Mutating a minibinder against a bacterial DUF3788 domain-containing protein

Target, DUF3788 domain-containing protein: MNWNELFSVNQQPTYEEIKEFIGQGEPFWSELLSYIDFRYQVQPKMSYSKCSAQPGWNVKYQKSGKSLCTLYPMEGYFIALIVVGAKEEEEVEMALGTFTPYVQNLYRKTSCSCGGRWLMIEARDKSVLDDIKNLIAIRVKPKK

Starting binder: EPQLTEDMAEDVFDMLKLYADAKDIDYRDVPDSGIREVLEFFFRMNGMPDYSEADFELFKAFIQ

The two are predicted to dock like this:
């Protein structure tokens, strides 16, 4: 059953229900949420999208009006949407060789459309999770 | 007749915020040309006919 069919607009999931749905991806999800909480001290906001490529409930993180990421629960993993815009492009491209081959390829394939690159990163292992953290840090420098 | 529903407008607004974020500006400062870019992209992504002027005006009113 698709995520948006399981939790409709009137049935906001709990974080425990999200973790149950993502299953084996839960350790990476939990690590990312803890990282953002510890380093940025911001609370997420749940949103529902009806008419998007990733419909259903999603988890948005922002700091000082800037998006850190948008998280989409998937069965077995999650997708992290991270924007690479005008302010981030140079730093990301300078560091590109340090990312996993998966993220490097995704970056090169993602065209600059609608204001910037909207990277839809499938978080399936620790090395990709580390790339997600590093991309967020390029957008907004974390607290020590 | 506008195609844009309230649910669609909420999703377009989320896209507008990310568009503005990528440009490093407040969404309230996005010029009409940028708003039209976001609408066109949204309609194309959803396989819809091109947005109309009614859709554009409705969306502008929604985000006020």
């Amino acid at each position: 059953m698709n995520w948006n069919e399981l939790f409709s607009v009137n049935q906001q999931p709990t974080y425990e229900e999200i973790k149950e749905f993502i299953g084996q991806g839960e350790p990476f999800w939990s690590e990312l949420l803890s990282y953002i909480d510890f380093r940025y001290q911001v609370q997420p906001k749940m949103s529902y999208s009806k008419c998007s490529a990733q419909p259903g409930w999603n988890v948005k993180y922002q700091k000082s009006g800037k998006s850190l990421c948008t998280l989409y629960p998937m069965e077995g993993y999650f997708i992290a949407l991270i924007v690479v815009g005008a302010k981030e492009e140079e730093e990301v491209e300078m560091a590109l060789g340090t990312f996993t081959p998966y993220v490097q390829n995704l970056y090169r394939k993602t065209s600059c459309s609608c204001g910037g690159r909207w990277l839809m990163i499938e978080a399936r292992d620790k090395s990709v999770l580390d790339d997600i953290k590093n991309l967020i840090a390029i957008r907004v420098k974390p607290k020590k | 007749e506008p195609q844009l529903t309230e649910d669609m407008a909420e999703d377009v607004f989320d896209m507008l915020k990310l568009y503005a974020d990528a440009k490093d500006i407040d969404y309230r400062d996005v010029p009409d040309s940028g708003i039209r870019e976001v609408l066109e992209f949204f309609f194309r992504m959803n396989g819809m006919p091109d947005y109309s002027e009614a859709d554009f005006e409705l969306f502008k009113a929604f985000i006020q």

All structures and binding changes described here were predicted by computer, and none was measured.

1. D11Y, in the binder's first helix, was predicted to weaken binding. The aspartate had hydrogen-bonded to the backbone of target loop residues K50 and C51. Tyrosine still lay against target S49 and C51 but made neither bond, suggesting that this backbone suited a compact carboxylate better than a ring. The starting design remained the template.

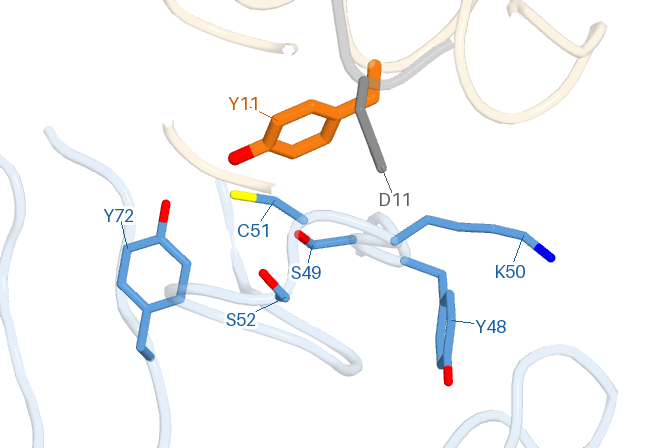
D11Y beside target S49, K50 and C51, with the old side chain in gray, the new one in orange and target residues in blue. Only one of the repeated predictions is pictured each time, with dashes for its possible hydrogen bonds; the text follows the consensus of the predictions, so the two can differ.

2. With E10K in helix 1, the binder was predicted to bind better. Neither side chain held a steady target contact, and the only gain was binder K23 against target G115, so the contacts offered little explanation. Reducing the acidic binder's negative charge may have helped. This variant became the template.

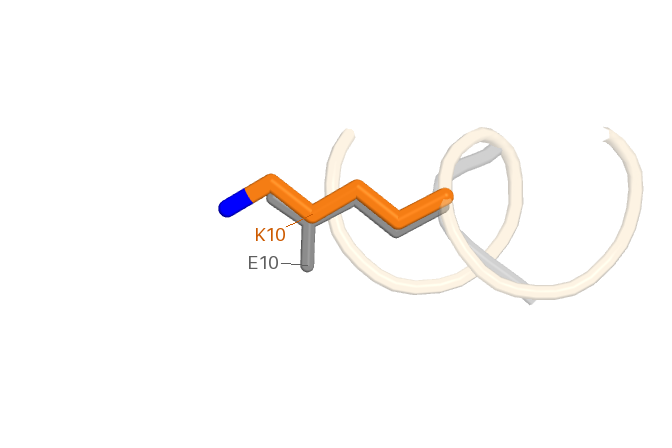
E10K, with no target residue near enough to be drawn.

3. D7Q in helix 1 and M45L in helix 2 left predicted binding essentially unchanged. Glutamine stayed against target K50 without the aspartate's salt bridge, while leucine gave up the methionine's faint contact with target C51. Either these losses cost little or the mutations offset each other. Neither was kept.

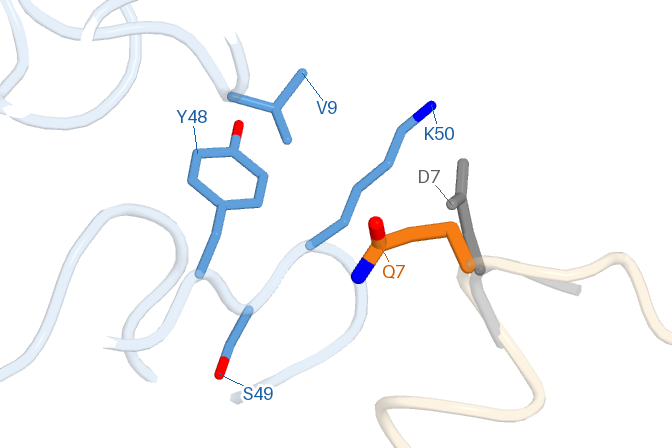
D7Q near target Y48, S49 and K50.

4. A variant combining M8L (helix 1), E40R (helix 2), and A61R and F62Y (helix 3) outperformed the template in silico. Binder M8 had rested on target C51, whereas L8 only grazed target K50, and the other mutated positions had no steady target contact before or after. The gains appeared elsewhere: binder K10 hydrogen-bonded to target S47 and the Y48 backbone, and binder N46 settled against target C51. The benefit was perhaps indirect, and no single mutation could be credited. All four were carried forward.

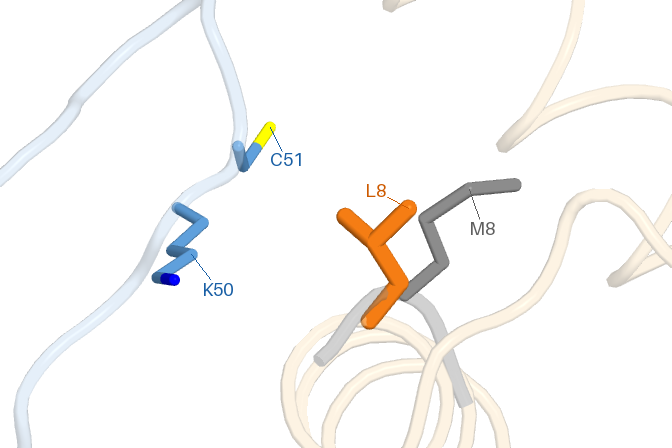
M8L beside target K50 and C51.

5. Together, M15F in helix 1 and N46A in helix 2 were predicted to diminish binding. Phenylalanine kept the methionine's contact with target W118 and also reached target C114. Alanine, however, lost the asparagine's packing against target C51 and its hydrogen bonds to the side chain and backbone of target S52. Removing that polar anchor was a plausible cause, though this round did not separate the two mutations. The template stayed as it was.

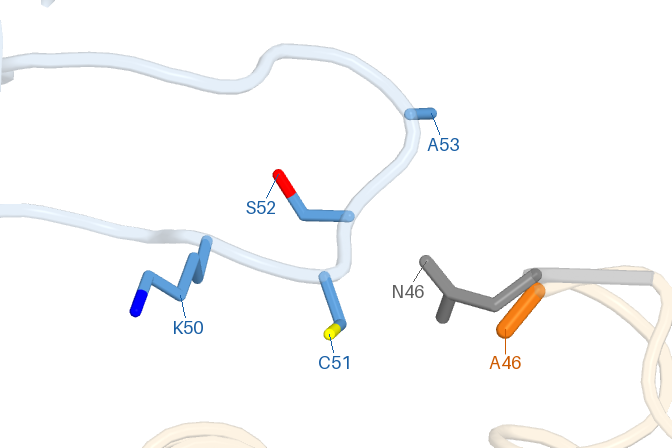
N46A next to target C51, S52 and A53.

6. A9L and M15F, both in helix 1, were predicted to strengthen binding. Position 9 made no lasting target contact as either residue. Binder F15 retained target W118 and added target C51, and binder F41 now also met W118, suggesting a better-filled aromatic cluster around the tryptophan. The result cast further suspicion on N46A in round 5, although A9L may have contributed here. Both mutations entered the template.

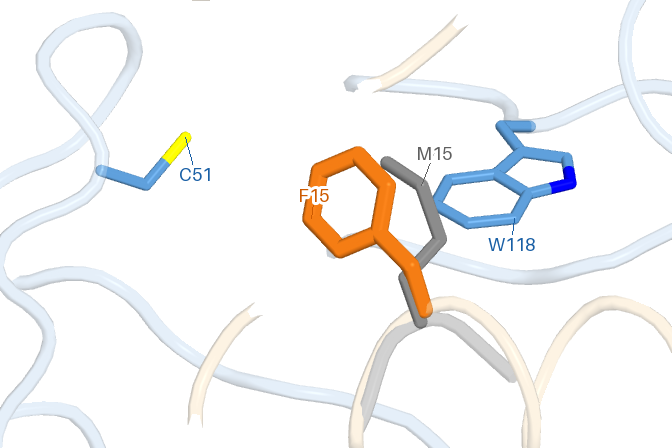
M15F with target C51 and W118.

7. The combination of K10E, D11E and K23R in helix 1 with R61A in helix 3 was predicted to bind far worse. Binder E10 lost the lysine's hydrogen bonds to target S47 and Y48. The longer E11 still bonded to target S49 and K50 but no longer to the C51 backbone. Binder R23 touched target G115 as lysine had, and position 61 stayed out of contact. The charge reversal and the lengthened acid therefore seemed the likeliest causes. The set was discarded.

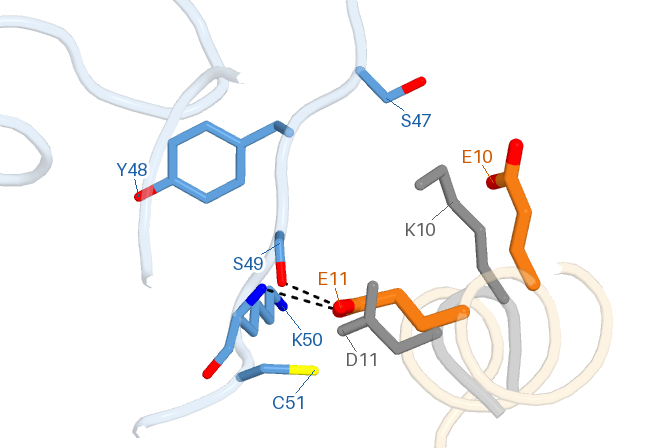
D11E and K10E along target residues S47 to C51.

8. On its own, F15L in helix 1 underperformed the template by a wide margin in silico. Leucine held on to target W118 but lost C51. Neighboring contacts went too: binder L18 left target V83, and binder F41 left target S113 and W118. Hydrophobicity alone was apparently insufficient, and the larger, flat ring probably supported the surrounding packing. F15 was retained.

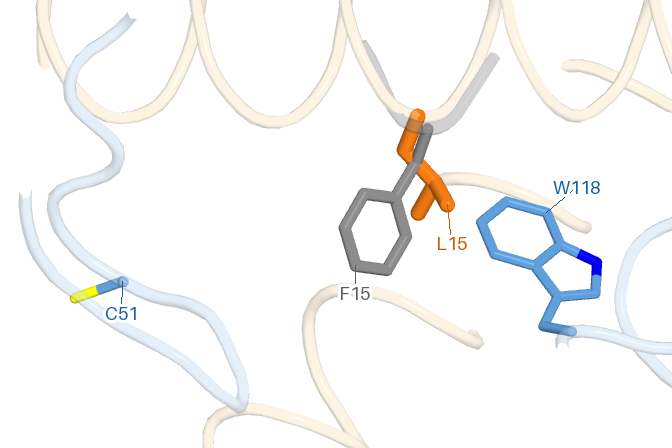
F15L with target C51 and W118.

9. Binding was predicted to weaken with D7E in helix 1 and F42M in helix 2. Glutamate preserved the charge and still touched target K50, yet the salt bridge disappeared. Methionine only brushed target C51, where phenylalanine had packed, and binder F15 lost that cysteine too. Since round 3 had shed the same salt bridge without a net penalty, looser packing around C51 seemed the better explanation. Neither mutation was adopted.

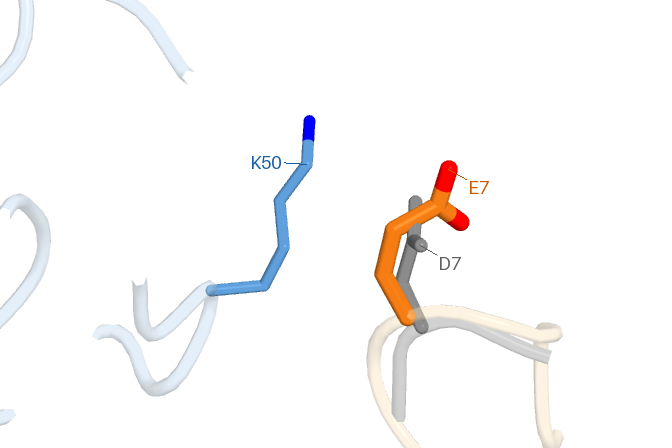
D7E beside target K50.

10. D7N and D11T (helix 1), D24E (the following loop) and N46Q (helix 2) were jointly predicted to diminish binding sharply. Binder N7 lacked the salt bridge to target K50, and T11 bonded to the K50 backbone but no longer to target S49 or C51. Binder Q46 traded the bond to the target S52 side chain for one to the K50 backbone. Binder E24 kept its contacts with target K66 and K87 but approached the like-charged target E88. Several small mismatches may have added up, and the template was unchanged.

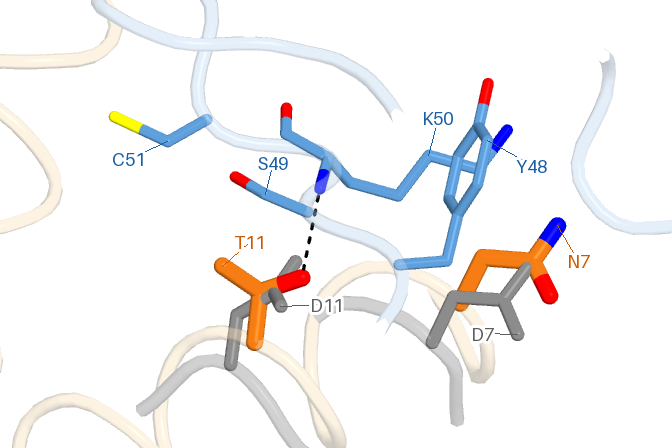
D11T and D7N near target S49, K50 and C51.

11. Carrying L18Q in helix 1 and D24G in the adjoining loop, the binder was predicted to bind much worse. It could not be placed confidently on the target, so only the old contacts offered clues. L18 had covered hydrophobic target V83 and W118, a patch likely to suit a polar amide poorly. D24 had paired with target K66 and leaned on K87, and glycine had no side chain to offer either. Both mutations were dropped.

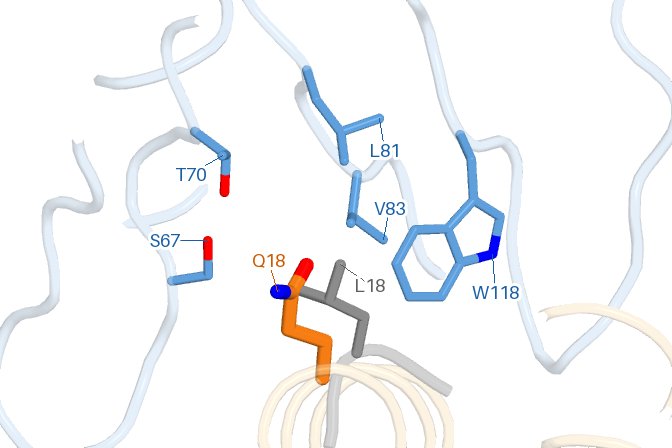
L18Q among target L81, V83 and W118.

12. D21G, late in helix 1, was predicted to weaken binding greatly. The aspartate had formed salt bridges with target K66 and R139 and a hydrogen bond to the target S67 backbone. No reliable bound arrangement emerged for the variant. Glycine presumably left that basic site without its partner and may also have loosened the helix. D21 stayed.

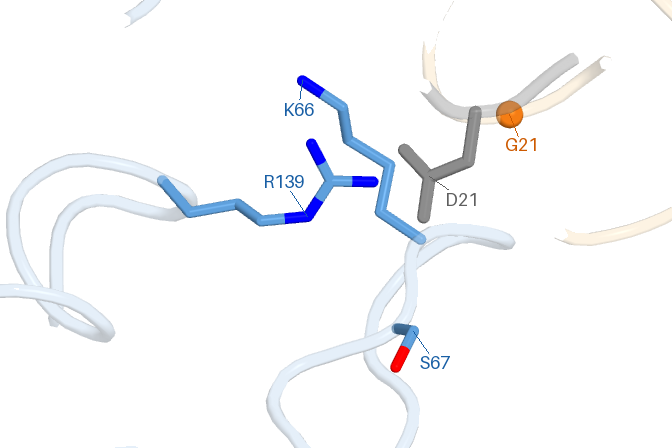
D21G with target K66, S67 and R139.

13. In silico, the helix 2 mutation E37Y badly underperformed the template. Glutamate had only skimmed the target's S113 to G115 loop, whereas tyrosine lay against S113 and C114 and hydrogen-bonded to the S113 backbone. Meanwhile, binder F41 lost target S113 and W118. The new ring may have gained its contacts by displacing more valuable ones, and it was not kept.

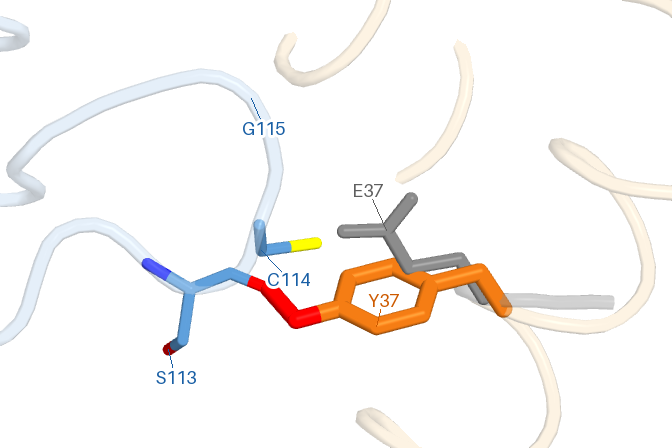
E37Y beside target S113, C114 and G115.

14. Pairing D7S with D21E, both in helix 1, gave a design predicted to bind far worse. Serine touched target K50 without a salt bridge. Glutamate maintained the links to target R139 and S67 but merely rested against target K66 instead of pairing with its charge. Binder F15, L18 and F41 also lost some packing. Given round 3, the extra length at position 21 was the stronger suspect, though it was not tested alone. The template stood.

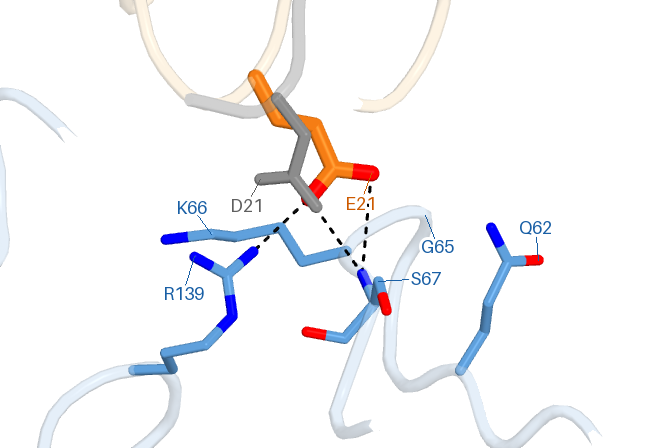
D21E near target K66, S67 and R139.

15. D11Y and A22Q (helix 1), D24E (loop) and E37L (helix 2) were predicted to diminish binding severely. The modelled complex was too uncertain to read new contacts from. D11Y had already fared poorly alone, and glutamine may have crowded the spot where binder A22 sat against target G115 and shared a backbone hydrogen bond with target A86. Effects near target K66 (from position 24) or C114 (from position 37) could not be excluded. None was carried forward.

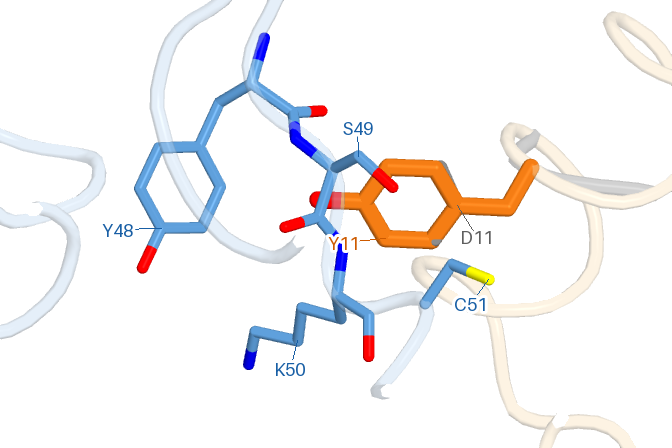
D11Y laid onto the template's pose, beside target S49, K50 and C51.

16. The variant with D11L in helix 1 and F41Y in helix 2 heavily underperformed in silico. Its position on the target could not be established with confidence. Leucine could not supply the aspartate's hydrogen bonds to target S49, K50 and C51, while tyrosine added a hydroxyl where F41 had nestled against target S113, C114 and W118. Either could have been responsible, and both were rejected.

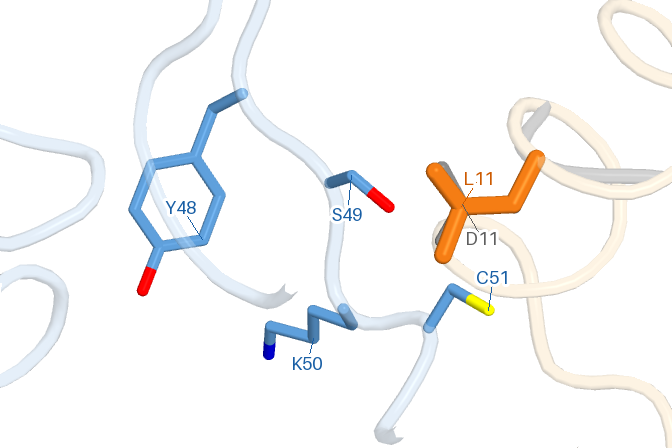
D11L laid onto the template's pose, near target S49, K50 and C51.

The best design was the template from round 6, which carried M8L, A9L, E10K, M15F, E40R, A61R and F62Y. It was predicted to bind far better than the starting binder, with a confidently modelled interface.

Final binder: EPQLTEDLLKDVFDFLKLYADAKDIDYRDVPDSGIREVLRFFFRMNGMPDYSEADFELFKRYIQ

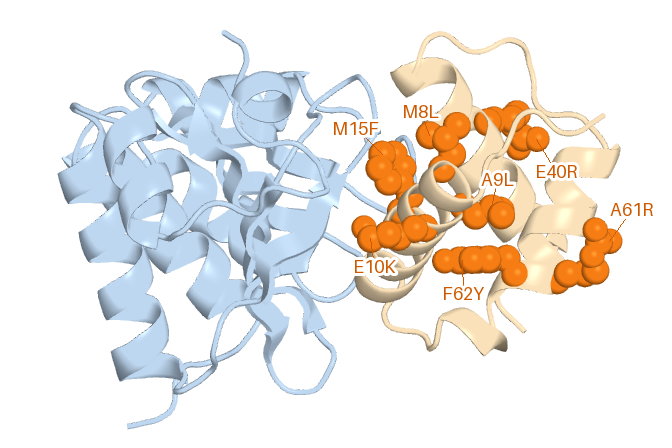
The final complex, with the target in pale blue, the binder in pale orange and side chains that differ from the start as orange spheres.

Against this target, the predictions favored a hydrophobic center flanked by short polar anchors. In the center, binder F15, L18 and F41 gathered around target W118, with phenylalanine clearly preferred over leucine at position 15. Binder F42 covered target C51, while binder Y19 and the small A22 lay against the target loop at G115.

On one flank, the favored arrangement had aspartate at binder position 11 bonding to target S49 and the K50 and C51 backbone, lysine at 10 reaching target S47 and Y48, and asparagine at 46 bonding to target S52. On the other, it had aspartate at 21 pairing with target K66 and R139, supported by aspartate at 24. The salt bridge from binder D7 appeared more dispensable.

The predictions argued against replacing binder D11 or D21, shrinking F15, or placing a bulky ring at position 37. Lengthening the polar anchors, removing the amide at 46 and making the center more polar also looked unfavorable, although those changes were only tried alongside other mutations.